# Nanobody mutations at a helical face of BLI1

The target is biogenesis of lysosome-related organelles complex 1 subunit BLI1, from Bacteroidota; the sequence may cover only one domain. The site lies on helices and mixes charged, aromatic and aliphatic side chains.

Target sequence: MSYNKEKISQAISECVAWLTSLNLLKDESNELKNTLSEVLDNNTTDRALIAEAENFHNLIIERDEYIKDIAIDVKRLEKKIKEFPSKNIDRHWQKQQQKLRNEMIYLEKDFAKMREDFYRKFLRTG

Starting nanobody: QVQLQESGGGLVQAGGSLRLSCTTSGLTFSLYAISWFRQAPGEEREFVGAIRIFRGSADYADSVKGRFTISRDNAKNTFYLQMNSLKTEDTAVYYCAAARSPFYGDVDFVAYWGQGTQVTVSS

In silico complex, binder last:
């Protein structure tokens, strides 16, 4: 398959779209943390609720770290793609892009599931 | 400081089983996959299998699917490679590695290597 300017531009645009999506997930994560803090402030004696809130906090922290890690990989890929025509870059960046595409799909589904479980547990009752 | 240490290698008869261990320290688990590679004399390192810590999923090279299984202990600092139905072709030095999770099978994305443990399968 020959590379051309249009395909390179499309690949860069996809990386930029992923970074935008990752930033939106980060913002949403912060909103969930704020909501969780409010739940804890209003229910300081309910041991079961506190334990469940701590569990969700850990789930959110794990996703925050993974979002940050994937953003690093997307930025590195974007740089490789931008350098491709002039720097003799390894053509395997297309395989890397496919792996990140699959990872982004998984992350968005996983985050949506966690968000749904969060609302079901904490906002349905309040 | 991140450290990976393999153990459990040795000599085993064809058809037999062996379990390798990879003890980890200093690793931020959610950012990595724990991958196993192997290297026979005169050959390049070959992907065997990996567990992606965040996703919890494992993947295996076609040559070992159904015979090898990766698992994690309750303390979550040791990972195992269970090798069943061993063949003489499985003889190699086995390495555990911490790789960036999306790229668990690519040596270029390995951040940390263990020192390796020898597995020898005799006929």
């Amino acid at each position: 398959m020959s590379y051309n300017k249009e395909k390179i531009s499309q690949a860069i645009s996809e990386c930029v779209a992923w970074l935008t999506s990752l930033n939106l997930l980060k913002d949403e994560s912060n909103e969930l943390k704020n909501t969780l803090s409010e739940v804890l402030d209003n229910n300081t004696t309910d041991r079961a609720l506190i334990a469940e809130a701590e569990n969700f906090h850990n789930l959110i922290i794990e996703r925050d770290e993974y979002i940050k890690d994937i953003a690093i990989d997307v930025k590195r890929l974007e740089k490789k793609i931008k350098e491709f025509p002039s720097k003799n870059i390894d053509r395997h960046w297309q395989k890397q892009q496919q792996k990140l595409r699959n990872e982004m799909i998984y992350l968005e589904k996983d985050f949506a599931k966690m968000r749904e479980d969060f609302y079901r547990k904490f906002l349905r009752t309040g | 400081q991140v450290q990976l240490q393999e153990s459990g290698g040795g000599l085993v008869q064809a058809g037999g089983s062996l379990r390798l261990s990879c003890t980890t320290s200093g690793l931020t688990f959610s950012l990595y996959a724990i991958s196993w590679f192997r290297q026979a004399p005169g050959e390049e390192r070959e992907f065997v299998g990996a567990i992606r810590i965040f996703r919890g999923s494992a993947d295996y090279a076609d040559s070992v699917k159904g015979r090898f299984t990766i698992s994690r202990d309750n303390a979550k600092n040791t990972f195992y490679l269970q090798m069943n139905s061993l063949k003489t072709e499985d003889t190699a030095v086995y390495y555990c590695a911490a790789a960036r999770s999306p790229f668990y099978g690519d040596v270029d994305f390995v951040a940390y290597w263990g020192q390796g443990t020898q597995v020898t399968v005799s006929s």

All structures and outcomes here come from a predictive model, and none from an experiment. Numbering runs sequentially along each chain, without an antibody scheme. Residues belong to the binder unless marked as the target's.

At the start, Leu31 in CDR1 rests against target Glu65 and Asp69. CDR2 brings Arg52, Phe54 and Arg55 to the region around target Glu103 and Tyr106, while CDR3 contributes residues 100 to 103 and Phe109. Each design is made from, and compared with, the best so far, called the incumbent.

## Design 1

What follows from changing leucine 31 to alanine, arginine 52 to isoleucine and alanine 58 to threonine?

Prediction: A large predicted loss, so the starting nanobody remains the incumbent. The model cannot place this design reliably, leaving only the old contacts as clues. Alanine shortens a side chain that touches target Glu65 and Asp69, and isoleucine cannot reproduce the Arg52 salt bridge to target Glu103. Ala58 has no steady contact to lose.

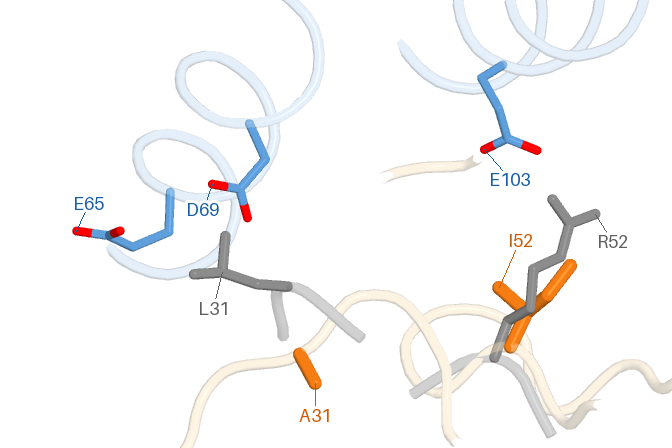
Leucine 31 to alanine and arginine 52 to isoleucine, with old side chains gray, new ones orange, and target Glu65, Asp69 and Glu103 blue. The close-ups each come from a single predicted structure, whose polar contacts are dashed; the text counts only contacts that most of the models share.

## Design 2

How do phenylalanine 54 to valine and phenylalanine 109 to tyrosine fare?

Prediction: The pair is strongly disfavored by the calculation, and no dependable pose emerges. In the incumbent, Phe54 lies against target Glu62, Arg63, Tyr66, Tyr106 and Asp110, while Phe109 meets target Gln96. Valine is probably too small to cover the Phe54 patch, although neither mutation is isolated.

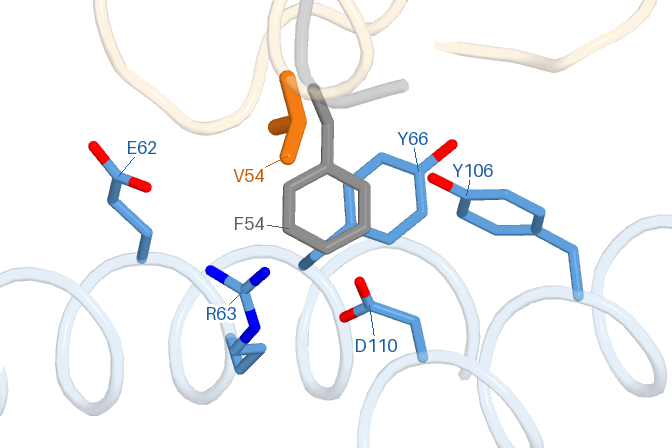
Phenylalanine 54 to valine, laid onto the earlier design's pose, with target Glu62, Arg63, Tyr66, Tyr106 and Asp110.

## Design 3

What do arginine 52 to tyrosine and phenylalanine 54 to methionine do in CDR2?

Prediction: The design is far inferior by the score. Its placement is uncertain, but tyrosine lacks the charge that pairs Arg52 with target Glu103. Flexible methionine may also be a poor substitute for a flat ring beside target Tyr66 and Tyr106.

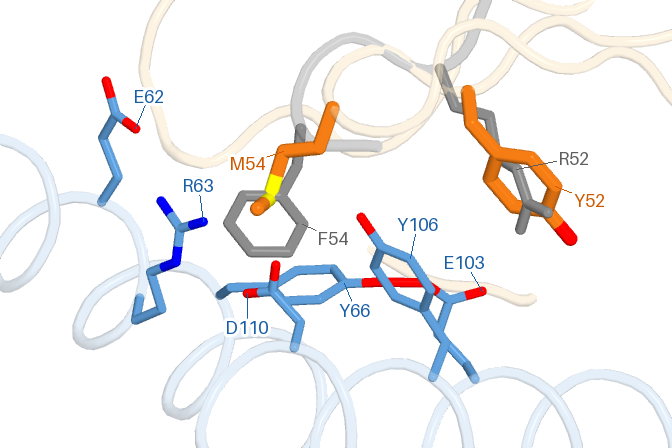
Phenylalanine 54 to methionine and arginine 52 to tyrosine, with target Tyr66, Glu103 and Tyr106.

## Design 4

What happens in CDR3 with arginine 100 to histidine and phenylalanine 103 to tyrosine?

Prediction: Together they are predicted to be very damaging, and the complex cannot be modelled with confidence. Mostly neutral histidine is unlikely to keep the Arg100 salt bridges to target Asp69 and Asp73. Phe103 nestles against target Asp73, Gln96, Lys99 and Leu100, where an added hydroxyl might be hard to accommodate.

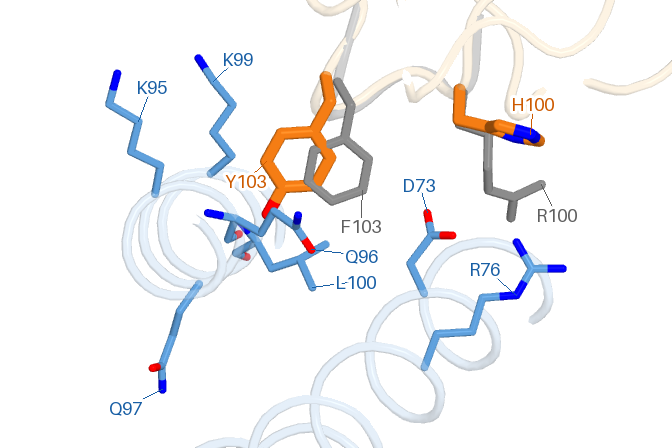
Arginine 100 to histidine and phenylalanine 103 to tyrosine, laid onto the earlier design's pose, with target Asp73, Gln96, Lys99 and Leu100.

## Design 5

What comes of glycine 105 to aspartate, valine 107 to threonine and aspartate 108 to glutamate?

Prediction: A predicted gain, and all three mutations enter the incumbent. None of these CDR3 positions has a steady target contact beforehand. Now Asp105 forms a salt bridge with target Lys99, and the longer Glu108 pairs with target Lys80 and hydrogen-bonds to target His92. Thr107 stays unengaged, so the acids are the likelier contributors.

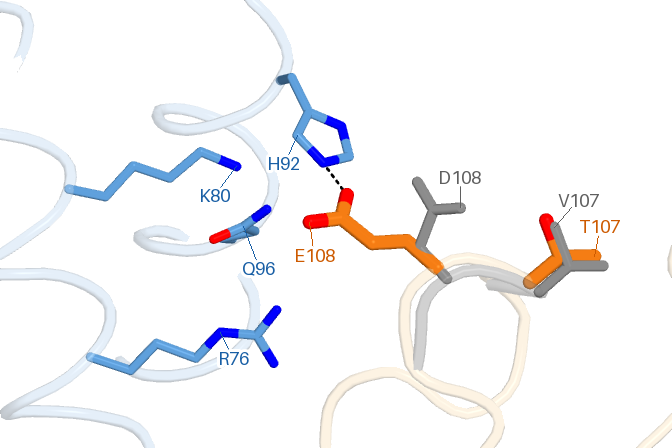
Aspartate 108 to glutamate and valine 107 to threonine, with target Arg76, Lys80, His92 and Gln96.

## Design 6

How do phenylalanine 54 to arginine, arginine 55 to lysine and aspartate 106 to glutamate compare with the incumbent?

Prediction: By the score, this design is far inferior. Arg54 pairs with target Glu62, but it loses target Tyr106 and sits near the like charge of target Arg63, a plausible cost. Leu31 and Arg100 also shed contacts. The loss comes even though Lys55 keeps the salt bridge to target Glu103 and Glu106 reaches target Gln96 and Lys99.

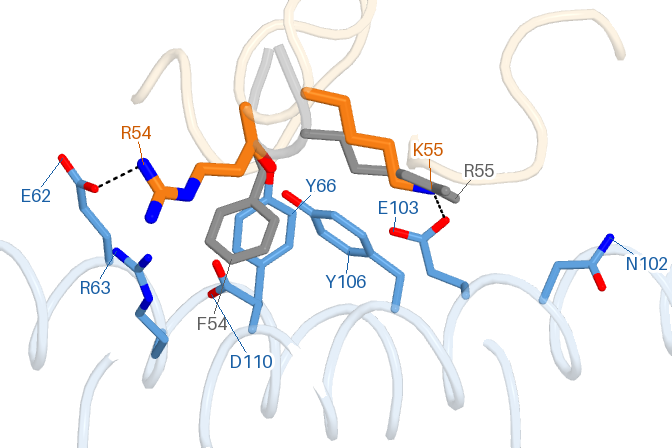
Phenylalanine 54 to arginine and arginine 55 to lysine, with target Glu62, Arg63, Glu103 and Tyr106.

## Design 7

What if phenylalanine 54 to arginine and arginine 55 to lysine come with proline 102 to valine?

Prediction: The calculation strongly disfavors the combination. Arg54 pairs with target Asp110 but is again near target Arg63, and Lys55 lacks the bridge to target Glu103. Val102 gains a backbone hydrogen bond to target Asp73, which apparently cannot offset the other changes.

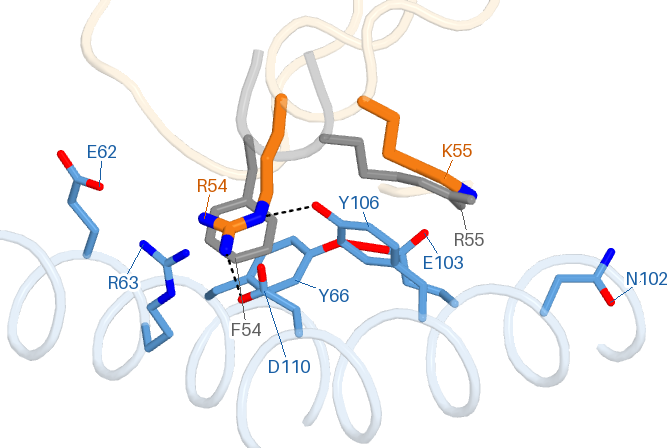
Phenylalanine 54 to arginine and arginine 55 to lysine, with target Arg63, Glu103, Tyr106 and Asp110.

## Design 8

What results from just phenylalanine 54 to arginine and proline 102 to valine?

Prediction: A predicted loss, though milder than in design 7, which suggests that Lys55 adds to the cost there. Val102 again bonds to target Asp73 through its backbone. However, the pose shifts, Arg54 retains only target Tyr66, and Arg52 loses its salt bridge to target Glu103.

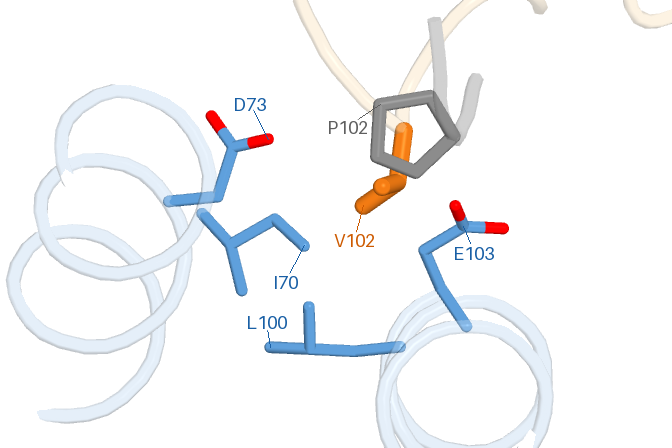
Proline 102 to valine, with target Ile70, Asp73, Leu100 and Glu103.

## Design 9

What is the effect of arginine 55 to lysine with aspartate 106 to glutamate?

Prediction: The pair is predicted to be highly damaging, despite preserving both charges. No trustworthy pose is available to explain why. In the incumbent, Asp106 only grazes target His92, whereas Arg55 pairs with target Glu103 and leans on target Tyr106. Its flat guanidinium group may serve that double role better than lysine's amine.

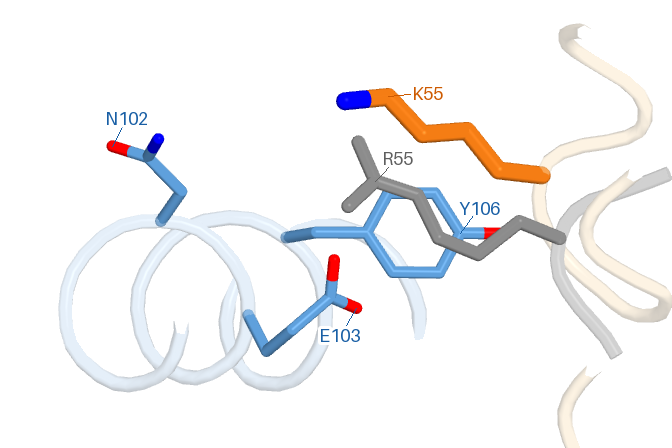
Arginine 55 to lysine, with target Asn102, Glu103 and Tyr106.

## Design 10

Where do arginine 55 to leucine and arginine 100 to histidine lead?

Prediction: To a large predicted loss, with the binder's position unresolved. The two arginines form salt bridges with target Glu103, Asp69 and Asp73, so removing their charges probably spoils the match to this acidic surface.

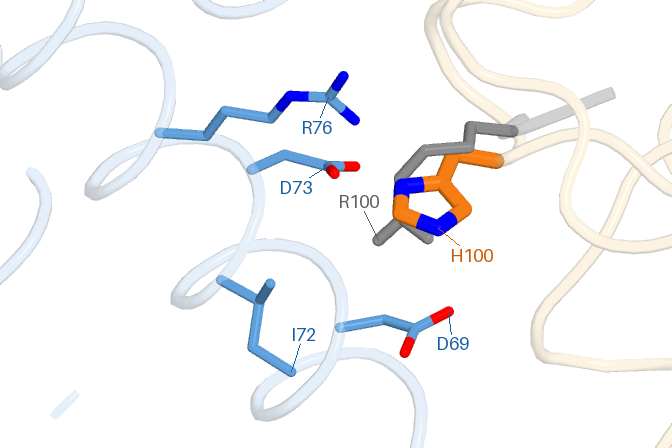
Arginine 100 to histidine, with target Asp69, Ile72, Asp73 and Arg76.

## Design 11

How does proline 102 to valine fare alongside aspartate 106 to glutamate?

Prediction: This design is superior by the score and becomes the incumbent. Unlike proline, valine has a backbone NH to donate, and Val102 hydrogen-bonds to target Asp73 while contacting target Lys99, Leu100 and Glu103. The longer Glu106 hydrogen-bonds to target His92 and Gln96. In CDR1, Tyr32 engages target Tyr66 and Glu103 as Leu31 loses its contacts. Both mutations appear earlier in disfavored designs, which suggests that the accompanying CDR2 changes drive those losses.

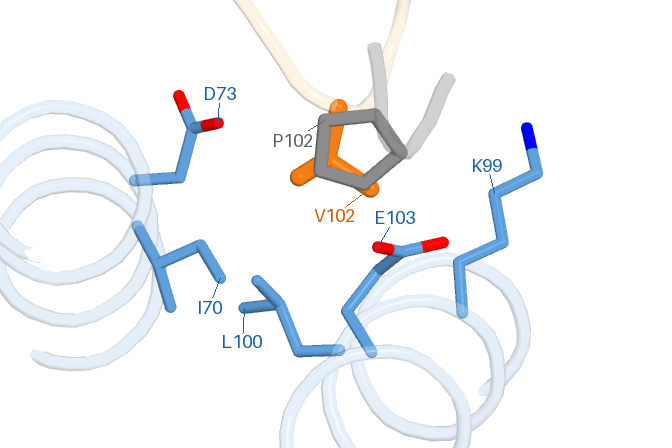
Proline 102 to valine, with target Asp73, Lys99, Leu100 and Glu103.

## Design 12

What follows from phenylalanine 54 to isoleucine, valine 102 to glutamine and phenylalanine 109 to tyrosine?

Prediction: The set is heavily disfavored by the calculation. The pose moves, and Ile54 merely brushes target Glu62 and Tyr66, again suggesting a need for the ring. Gln102 keeps the backbone bond but no longer rests against target Asp73 or Lys99. Tyr109 gains a hydrogen bond to target Gln96.

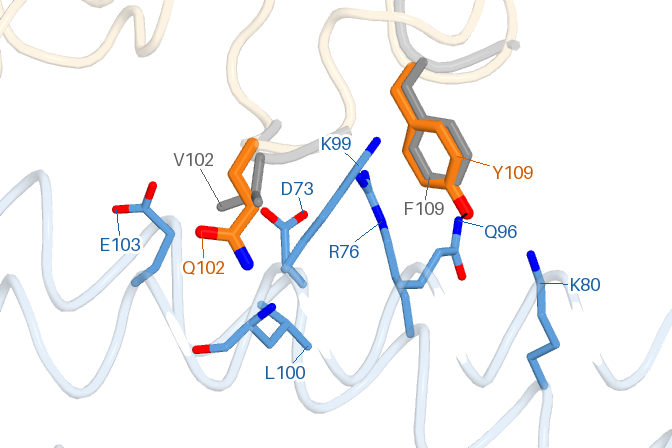
Valine 102 to glutamine and phenylalanine 109 to tyrosine, with target Asp73, Gln96, Lys99 and Leu100.

## Design 13

What do serine 30 to lysine and glutamate 106 to histidine bring?

Prediction: They bring a large predicted loss. Ser30 sits against target Glu65, but Lys30 hardly touches target Glu65 or Asp69 despite its complementary charge. His106 gives up the hydrogen bonds to target His92 and Gln96. Either mutation could be responsible.

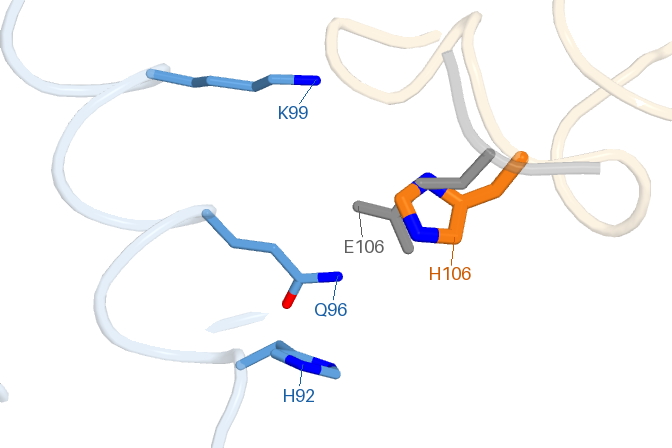
Glutamate 106 to histidine, with target His92, Gln96 and Lys99.

## Design 14

How do serine 30 to lysine, arginine 55 to glycine and valine 102 to isoleucine perform?

Prediction: The result is far inferior by the score. Lys30 finds no steady partner, and Ile102 keeps the backbone bond but loses target Lys99. Gly55 forfeits the salt bridge to target Glu103 and most of the contact with target Tyr106, plausibly the greatest cost.

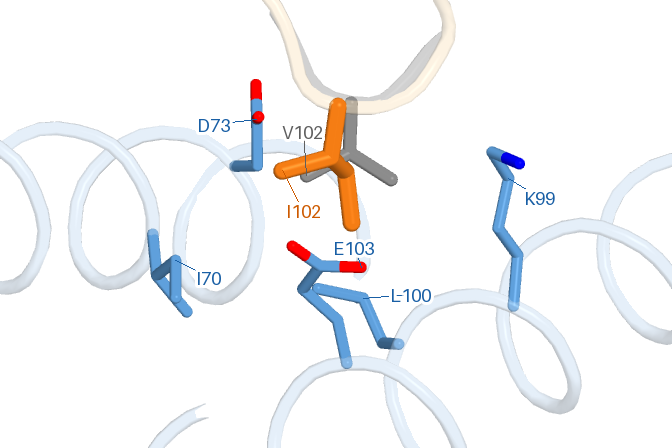
Valine 102 to isoleucine, with target Asp73, Lys99, Leu100 and Glu103.

## Design 15

What happens with phenylalanine 29 to serine, glutamate 106 to aspartate and glutamate 108 to aspartate?

Prediction: The design is disfavored by the calculation. The shorter Asp106 still bonds to target His92 but misses target Gln96, so reach may matter. Neither Phe29 nor, by this stage, Glu108 has a steady target contact. Their replacements have none either, so contacts cannot explain any part they play.

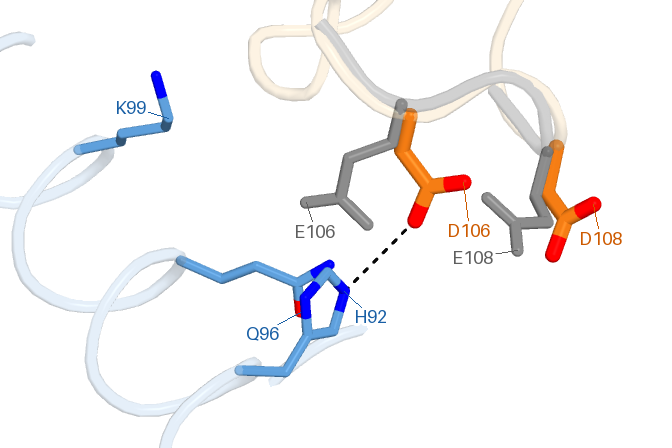
Glutamate 106 to aspartate and glutamate 108 to aspartate, with target His92, Gln96 and Lys99.

## Design 16

What comes of serine 30 to threonine and phenylalanine 109 to tyrosine?

Prediction: The pair is predicted to be advantageous and is carried forward. Thr30 preserves the contact with target Glu65. Where Phe109 only skims the surface, Tyr109 lies against target Arg76 and hydrogen-bonds to target Gln96. Its hydroxyl plausibly suits this polar patch, although Thr30 may share the credit. The losses in designs 2 and 12 therefore probably stem from their other mutations.

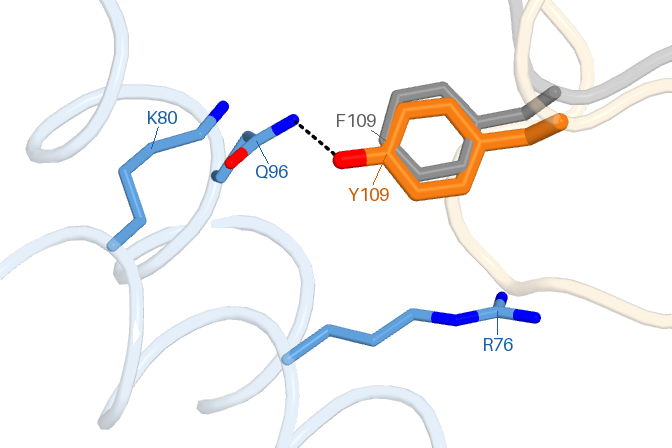
Phenylalanine 109 to tyrosine, with target Arg76, Lys80 and Gln96.

## What the target wants from a binder

Design 16 is the overall best, far superior to the start by the score. It carries the new residues Thr30, Val102, Asp105, Glu106, Thr107, Glu108 and Tyr109.

Final nanobody: QVQLQESGGGLVQAGGSLRLSCTTSGLTFTLYAISWFRQAPGEEREFVGAIRIFRGSADYADSVKGRFTISRDNAKNTFYLQMNSLKTEDTAVYYCAAARSVFYDETEYVAYWGQGTQVTVSS

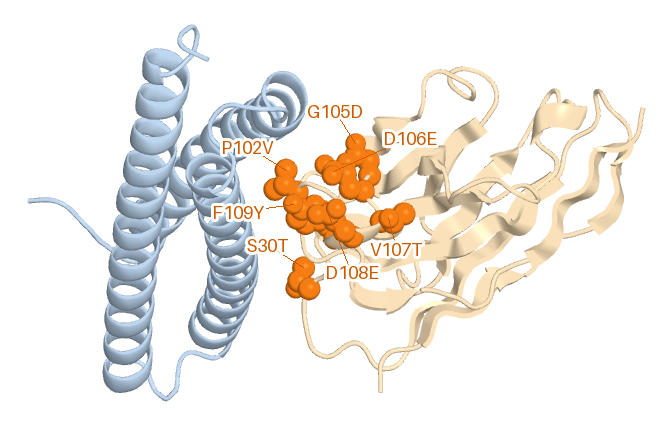
The whole final complex, with the target pale blue, the binder pale orange and side chains that differ from the start as orange spheres.

The predictions favor keeping the CDR2 core: Phe54 against target Tyr66 and Tyr106, with Arg52 and Arg55 paired to target Glu103. In CDR1, they favor a small polar residue at 30 beside target Glu65, while Tyr32 bonds to target Glu103.

In CDR3, they favor Arg100 near target Glu65 and Asp69, Ser101 and the Val102 backbone bonded to target Asp73, and hydrophobic Val102 and Phe103 over target Leu100. Farther along, the preferred chemistry is acidic or polar: Asp105 for target Lys99, Glu106 for target His92 and Gln96, and Tyr109 for target Arg76 and Gln96.

Because the mutations come in groups, these individual roles remain inferences. The predictions weigh against replacing Phe54 or the arginines at 52, 55 and 100, even with lysine at 55. They also disfavor the designs that put lysine at 30 or tyrosine at 103, or that exchange Glu106 for histidine or aspartate.